The site on this target poses a problem of mixed chemistry: a binder has to cover a nonpolar patch of alanines, valines, isoleucines and phenylalanines while living with the arginines, lysine and glutamates around it. The target is ribonuclease VapC from an unclassified Candidatus Bathyarchaeota, and the binder is a 94-residue minibinder. Every structure and every shift in binding described here is a computational prediction, with no measurement to confirm it.

Target sequence: MGTKPSLLDTTVFIAAAFPREKHHKEGRSIITSVEEGVLGEPVITDYILDEVVTFVRKKVGAAASIEILDAMANSPRLRLVIVESRHFEAGLQIFRTYEGLSFTDAISVAVMRDLGIEVIYSFDSDFDGIPGIVRLTTV

Starting binder: DLIDELIEVLDEYDDEEFALRMLKVLVESPGVSKEELEEYAERLEEKYPEYAEEVRRVYETAIEEYKDYDEDDDEENRYFIIGLFIIIFILANN

Folding the sequences together gives this model.
């Protein structure tokens, strides 16, 4: 049961859905652990939801994008956090400071700091240089 | 092959509404052939006989919009579709 609060990054969902992805097995294991309740209610942001849903729409189609949207947004095992002005403002500063982060990643860090979350599940090593953040690839 | 794997997922999840919604996903999916769509529909009719008329109606509507995707017709998309079904199933509680 590791660190109770955590955030799940976009890369977890994509890897879990894509069998030939390098991190597929790790991503699937994380998602299975979410379903089993091992991670409590890990956070996703609306920015992360946007990235996943948009990717699925482009890759498969509109119906698939609606299905994954509903699954992620309504899951009792995920905590959906809507980005607010304070997260956006903090995210801008983080984005300017850490050149390796996407804007979505910077917003994720801002949300984590606001909520006191130290653990992110992600396959993006650019999180490794950020003070107060611990990146995990396994449960 | 693809359809067998998808039906195995549905056997674990046994939700006729989910299975019917996935028909629309398959119709839009690059790399799924018309023959595979027909097979999926037929397997759903067998699995859910009480919904056979709706399955047939949805299939007939969907096939009118079917397009063969020359550019992205590859095995990677087929594997992604299977993984996507599983992720949606795992996360869904509708």
């Amino acid at each position: 049961m590791g660190t109770k609060p955590s955030l799940l990054d976009t890369t977890v969902f994509i890897a879990a859905a894509f069998p030939r992805e390098k991190h597929h097995k790790e991503g699937r294991s994380i998602i299975t652990s979410v379903e089993e309740g091992v991670l409590g209610e890990p956070v996703i942001t609306d920015y992360i939801l946007d990235e996943v849903v948009t990717f699925v729409r482009k890759k498969v189609g509109a119906a698939a994008s609606i299905e994954i949207l509903d699954a992620m947004a309504n899951s009792p095992r995920l905590r959906l956090v809507i980005v607010e002005s304070r997260h956006f403002e903090a995210g801008l500063q983080i984005f300017r400071t850490y050149e390796g982060l996407s804007f979505t990643d910077a917003i994720s860090v801002a949300v984590m700091r606001d909520l006191g979350i130290e653990v992110i599940y992600s396959f993006d090593s650019d999180f490794d240089g950020i003070p107060g953040i611990v990146r995990l690839t396994t449960v | 092959d693809l359809i067998d794997e998808l039906i195995e997922v549905l056997d674990e999840y046994d939700d006729e509404e989910f299975a019917l919604r996935m028909l629309k996903v398959l119709v839009e999916s690059p790399g799924v052939s018309k023959e595979e769509l027909e097979e999926y529909a037929e397997r759903l009719e067998e699995k859910y006989p009480e919904y056979a008329e709706e399955v047939r109606r949805v299939y007939e509507t969907a096939i009118e919009e079917y397009k063969d995707y020359d550019e992205d017709d590859d095995e990677e998309n087929r594997y992604f579709i299977i993984g996507l079904f599983i992720i949606i199933f795992i996360l869904a509680n509708n």

The starting design, which is the first lead, meets the target mainly through its second and fifth helices. Helix 2 lies against the target's Ala63, Ala64 and Glu67, while helix 5 presents Phe80, Leu84, Ile87, Ile88 and Leu91 to the nonpolar patch. Mutations always refer to the binder, and each variant is built on the current lead and compared with it.

Within the binder, the combination of E28D, E76Q, F80L and I88M sharply decreases predicted affinity. In the lead, the binder's Glu28 hydrogen-bonds to the backbone of target Ala62 and Ala63, its Glu76 rests on target Phe18, and its Ile88 meets target Glu67 and Ile68. Binder Phe80 nestles among the target's Ala17, Phe18, Phe55, Lys59 and Val60. The variant cannot be placed reliably on the target, so its new contacts are unknown. Losing the aromatic ring is a plausible cause, but no mutation can be singled out.

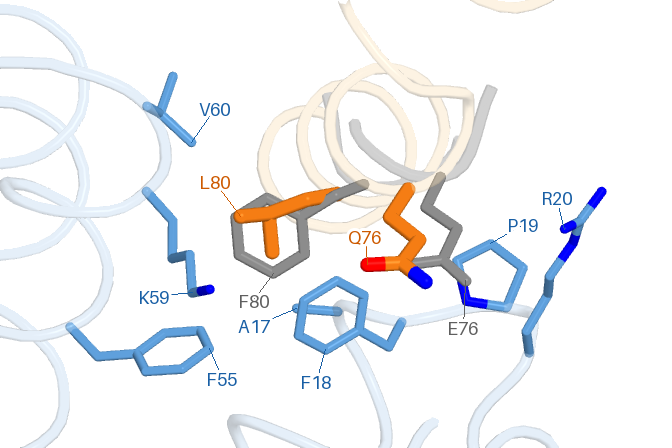
F80L and E76Q near target Phe18, Phe55, Lys59 and Val60, with old side chains in gray, new ones in orange and target residues in blue. These views use one predicted model apiece and draw its polar contacts as dashes; the text goes by what most predictions agree on, which may be fewer bonds.

Consider N93S, which tends to leave predicted binding alone. The asparagine, in the binder's tail, has no stable contact, and the serine only grazes target Glu35. Small gains elsewhere, including binder Phe80 reaching target Val56, make no evident difference, and the lead is unchanged.

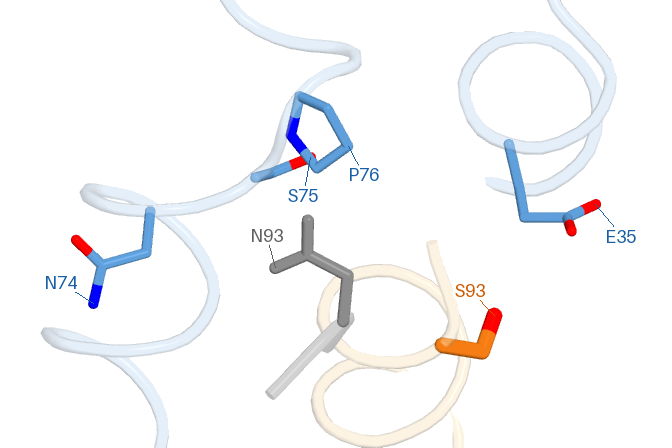
N93S with target Glu35, Asn74, Ser75 and Pro76.

Owing to G83M, the modelled complex weakens. The glycine in helix 5 lies just within reach of target Ala17 and Arg28, whereas methionine presses against both and also against target Pro19 and His24. More contact is no help here: the helix may need to approach closely, leaving little room for a long side chain. Glycine stays.

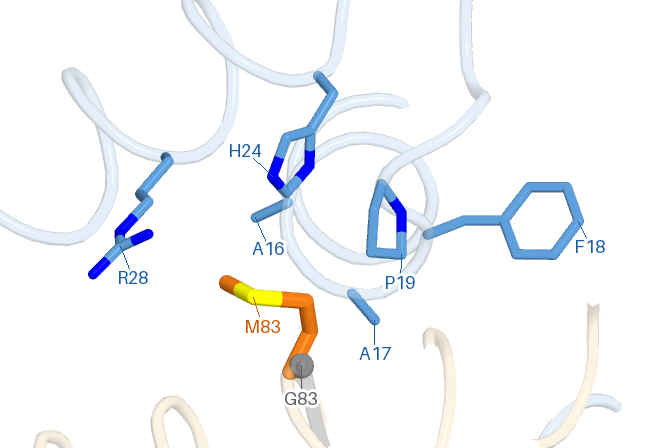
G83M with target Ala17, Pro19, His24 and Arg28.

Against the target, Y79E makes for a better predicted binder. The tyrosine in helix 5 lies against the target's loop residues Pro19 and Arg20. Glutamate keeps that contact and adds a salt bridge to the arginine, which probably explains the gain, since a carboxylate complements a positive charge as a neutral ring cannot. This variant becomes the current lead.

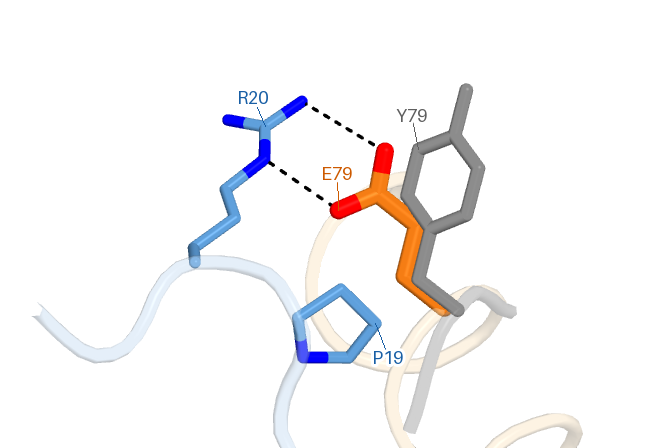
Y79E with target Pro19 and Arg20.

Once L20I, I86R and F89L are made, the binder is expected to grip more tightly than the current lead. Binder positions 20 and 89 have no lasting target contact before or after. At 86, an isoleucine resting on target Arg28 becomes an arginine close to that like charge, normally an unfavorable pairing. Elsewhere, binder Tyr13 gains a hydrogen bond to target Glu35, and binder Ile88 and Ile90 reach target Ala71 and Ile31, respectively. The benefit may come from subtle repositioning, though its source is unresolved. All three mutations carry forward.

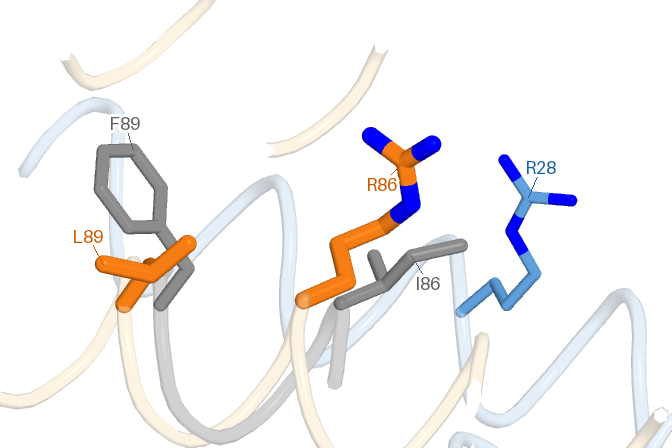
I86R and F89L with target Arg28.

With E16P, the binder likely ranks alongside the current lead. Neither glutamate nor proline at this position in helix 2 holds a contact with the target, which fits the neutral result. The mutation is not kept.

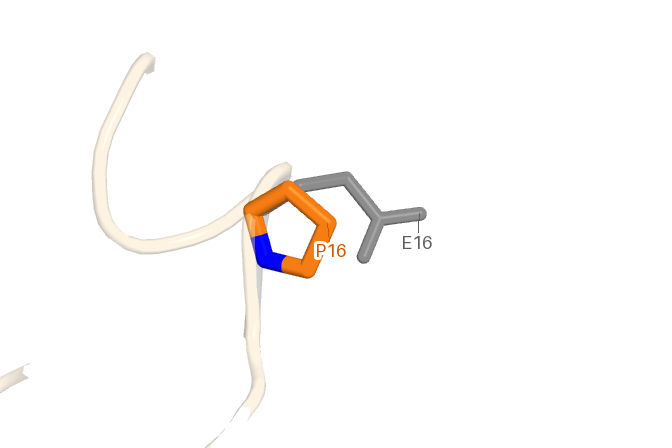
E16P, with no target residue close enough to be drawn.

Within the binder, Y13L, L84M and L91F together greatly decrease computed affinity. Leucine at 13 loses the tyrosine's hydrogen bond and packing with target Glu35. Methionine at 84 meets target Ala64 instead of the larger Val56 and Ile68. Phenylalanine at 91 gives up target Met72 but spreads to target Phe13, Ile31 and Val34, while binder Ile90 and Asn93 lose backbone hydrogen bonds to target Arg77. This variant cannot separate those effects, and it is set aside.

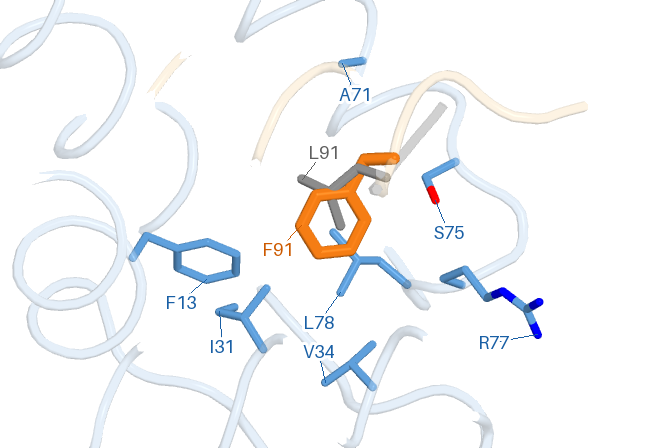
L91F with target Phe13, Ile31, Val34, Ala71, Arg77 and Leu78.

Consider S29A, which is predicted to leave binding much as it is. In the loop after helix 2, serine and alanine alike only brush target Val60, so the hydroxyl appears dispensable. Binder Ile81 gains contact with that valine without a clear benefit, and the lead stands.

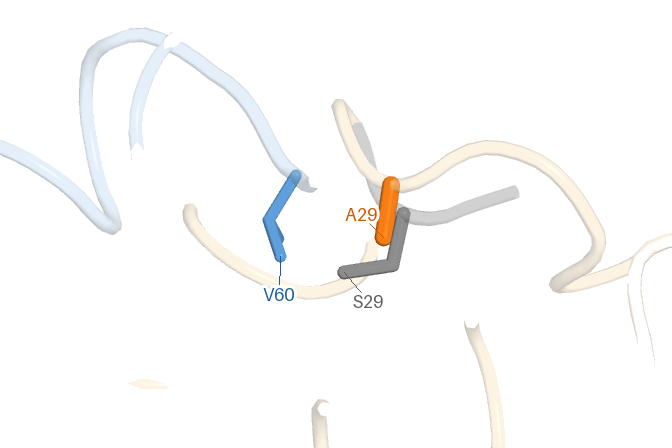
S29A with target Val60.

Owing to L84N, the predicted complex weakens severely. Leucine sits against target Val56 and Ile68, whereas asparagine only skims these and the nearby alanines. Hydrogen bonds from the binder to target Glu35 and Arg77 also disappear. A polar amide probably pays for shedding water here without finding a partner. Together with the variant containing L84M, this suggests that position 84 needs a well-fitted hydrophobic side chain. Leucine stays.

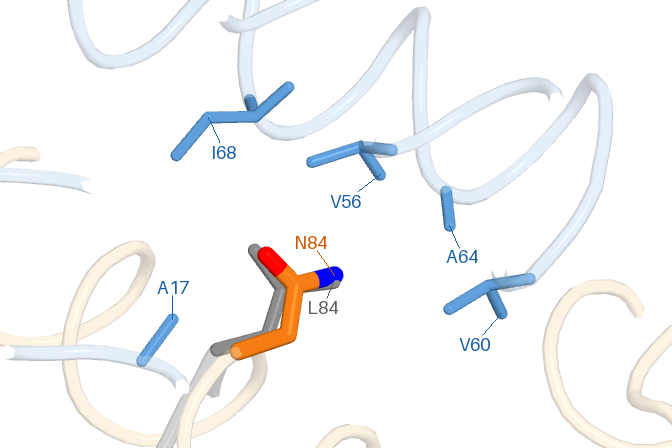
L84N with target Ala17, Val56, Val60, Ala64 and Ile68.

Against the target, V25Y, S29V and R86W make for a far worse binder in the prediction. The binder's Val25 fits against target Ala63 and Ala64; tyrosine leaves Ala64 and hydrogen-bonds to target Glu67, which loses its packing with binder Arg21 and Met22. Valine at 29 makes fuller contact with target Val60, and tryptophan at 86 lies against target Arg28 and Ile31. The bulky tyrosine may disturb the seating of helix 2, but it is not tested alone. None of these is kept.

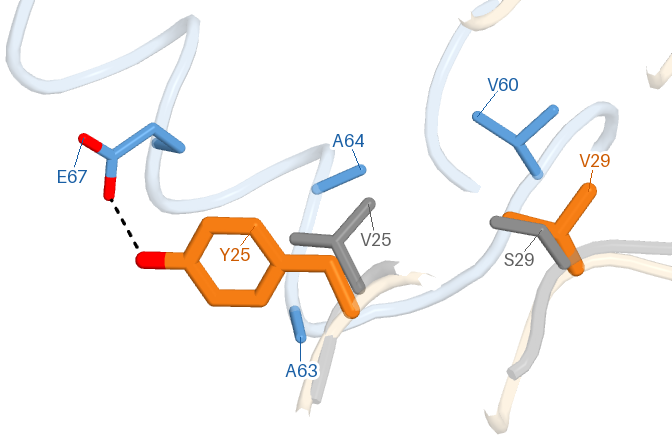
V25Y and S29V with target Val60, Ala63, Ala64 and Glu67.

Once V25N, E75Q and R86L are made, the binder is expected to hold on much more loosely than the current lead. Asparagine at 25 retains the contact with target Ala63 and Ala64 and adds a hydrogen bond to the latter's backbone. Glutamine at 75, like the glutamate, scarcely reaches target Arg20, and leucine at 86 replaces the like-charge pairing with packing against target Arg28. Binder Arg21 again loses its packing with target Glu67. Both variants that replace Val25 fare badly despite a new hydrogen bond, hinting that a compact nonpolar residue suits it, although both also alter position 86. The lead is retained.

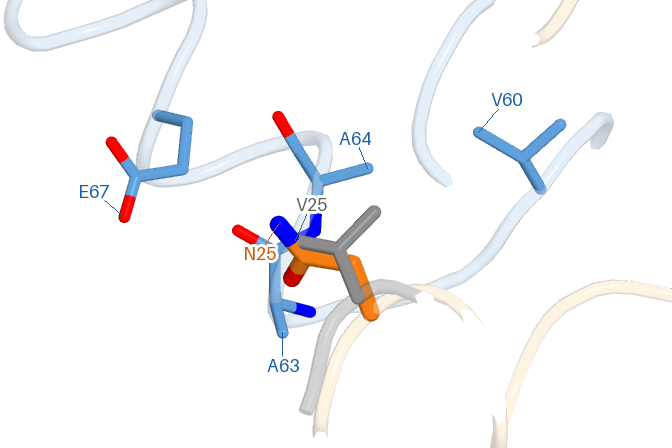
V25N with target Val60, Ala63, Ala64 and Glu67.

With M22L, E28S, E75Q and R86F, the binder likely ranks far below the current lead. Leucine at 22 loses the methionine's contact with target Glu67. Serine at 28 appears too short to keep the glutamate's hydrogen bonding to the backbone of target Ala62 and Ala63. Position 75 remains marginal, and phenylalanine at 86 rests on target Arg28. A loosened helix 2 is a reasonable explanation, and the set is dropped.

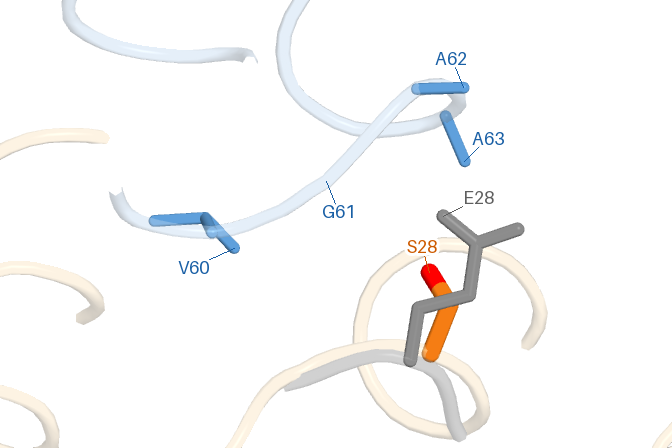
E28S with target Val60, Gly61, Ala62 and Ala63.

Within the binder, K24L, E76V and I88L jointly bring a large fall in predicted affinity. Leucine at 24 has only slight contact with target Ala63, where the lysine sat firmly. Valine at 76 still meets target Phe18 but cannot form the glutamate's salt bridge to target Lys59. Leucine at 88 keeps target Glu67 and Ile68 but loses Ala71. Binder Phe80 and Leu84 also lose some packing, so the damage may be spread across the interface. The lead does not change.

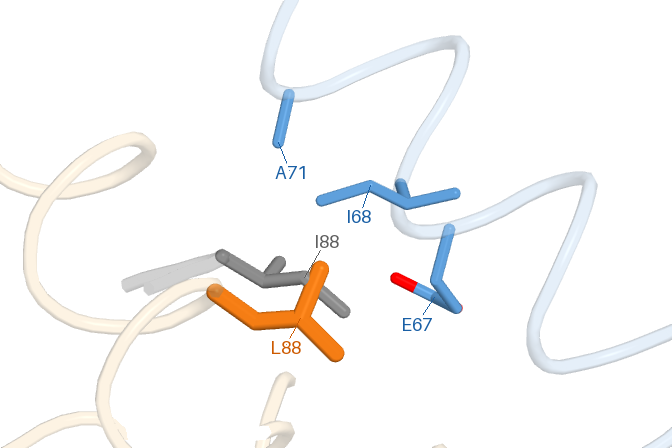
I88L with target Glu67, Ile68 and Ala71.

Consider E28R, E75P and R86I, which together tend to worsen computed binding substantially. Arginine at binder position 28 loses the hydrogen bonding to target Ala62 and Ala63 and merely grazes target Val60. Those alanines begin a target helix, where exposed backbone NH groups generally welcome a carboxylate and a positive charge is a poor match. Proline at 75 loses the faint contact with target Arg20 and could strain helix 5, while isoleucine at 86 returns to lie against target Arg28. The variant is discarded.

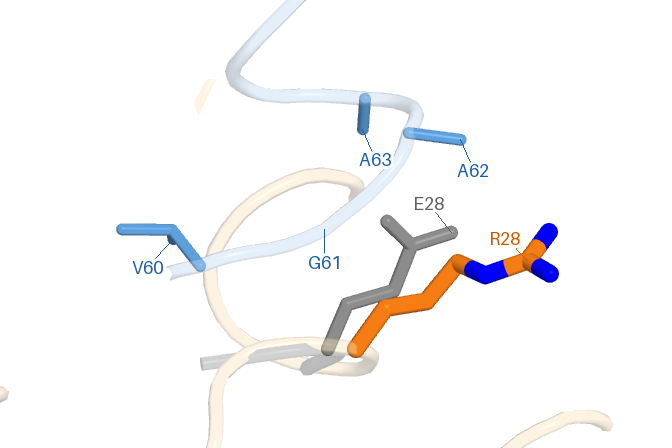
E28R with target Val60, Gly61, Ala62 and Ala63.

Owing to L91F alone, the modelled complex neither strengthens nor weakens appreciably. Leucine contacts target Ala71, Met72 and Leu78; the larger ring trades Met72 for neighbors including target Phe13, Ile31 and Val34. Backbone hydrogen bonds to target Ser75 and Arg77 are lost, perhaps offsetting the wider packing. The earlier loss with Y13L, L84M and L91F therefore more likely traces to the first two or to the combination. The lead keeps leucine.

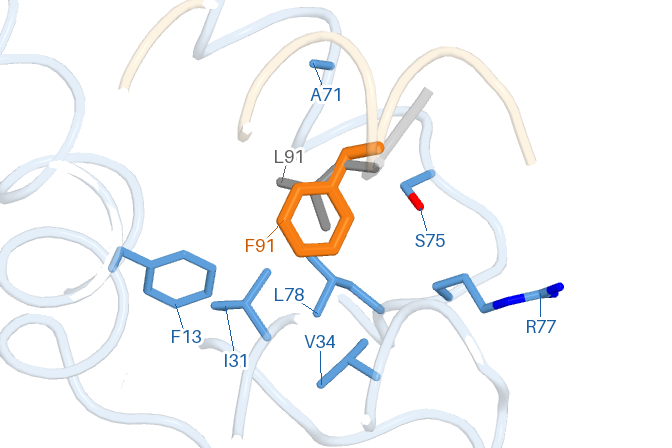
L91F with target Phe13, Ile31, Val34, Ala71, Ser75 and Leu78.

Against the target, R86I makes for an essentially unchanged binder in the prediction. Restoring isoleucine swaps the like-charge approach to target Arg28 for packing, while the hydrogen bond from binder Tyr13 to target Glu35 is lost. Neither that bond nor the arginine seems essential, so L20I and F89L become likelier sources of the earlier gain. The result also points to E28R or E75P in the variant that combined them with R86I. Arg86 remains in the lead.

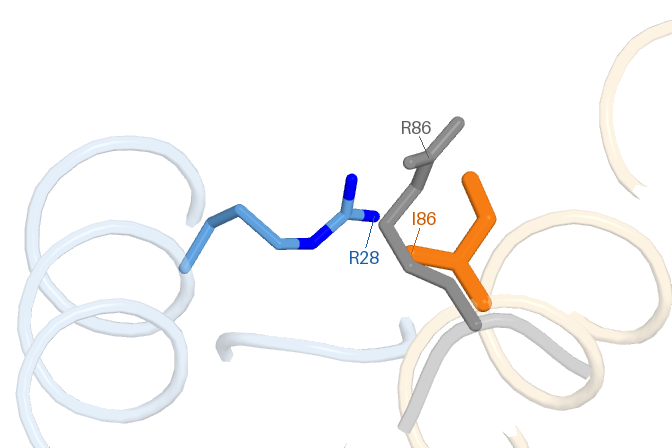
R86I with target Arg28.

Once K24R, S29A, I82V and N93S are made, the binder is predicted to grip more tightly than the current lead. Serine at 93 keeps the asparagine's backbone hydrogen bond to target Arg77 and adds one through its side chain. Arginine at 24 has less contact with target Ala63 than lysine did, position 29 still only brushes target Val60, and position 82 stays clear of the target. Binder Ile81 gains contact with target Val60, and binder Glu76 with target Arg20. S29A and N93S were each neutral alone, the latter in the starting design, so no single mutation earns the credit. All four are kept.

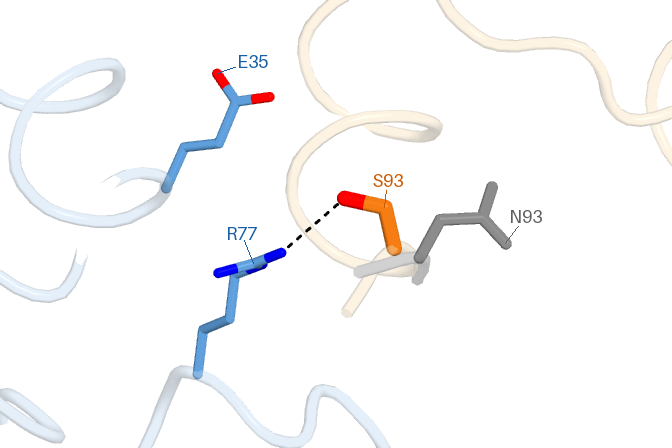
N93S with target Glu35 and Arg77.

This variant is the best overall, with a confidently modelled interface and far better predicted binding than the start. It carries L20I, K24R, S29A, Y79E, I82V, I86R, F89L and N93S.

Final binder: DLIDELIEVLDEYDDEEFAIRMLRVLVEAPGVSKEELEEYAERLEEKYPEYAEEVRRVYETAIEEYKDYDEDDDEENREFIVGLFRIILILASN

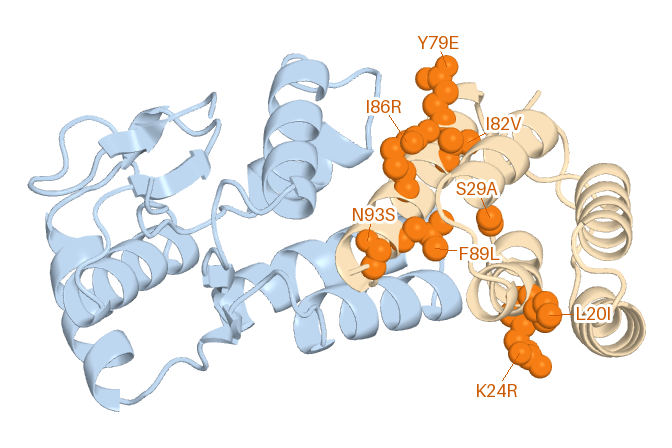
The whole final complex, with the target in pale blue, the binder in pale orange and side chains that differ from the start as orange spheres.

The predictions favor a binder whose helix 5 presents a well-fitted hydrophobic face: Phe80 against the target's Phe18, Phe55 and Val60, Leu84 against its Val56 and Ile68, and Ile87, Ile88 and Ile90 extending the patch. Leucine or phenylalanine serves at 91, glycine is preferred to methionine at 83, and 86 accepts arginine or isoleucine. At the rim, the clearest predicted gain comes from glutamate at 79 pairing with target Arg20.

Evidence from combined mutations, which is less certain, favors keeping the binder's Val25 against the target's alanines, its Glu28 at the backbone of target Ala62 and Ala63, its Met22 beside target Glu67, and its Glu76 near target Lys59 and Arg20. A serine at 93 can hydrogen-bond to target Arg77. The predictions argue against a polar residue at 84 and a long side chain at 83 and, more tentatively, against bulk or polarity at 25 and shortening or reversing the charge of the binder's Glu28.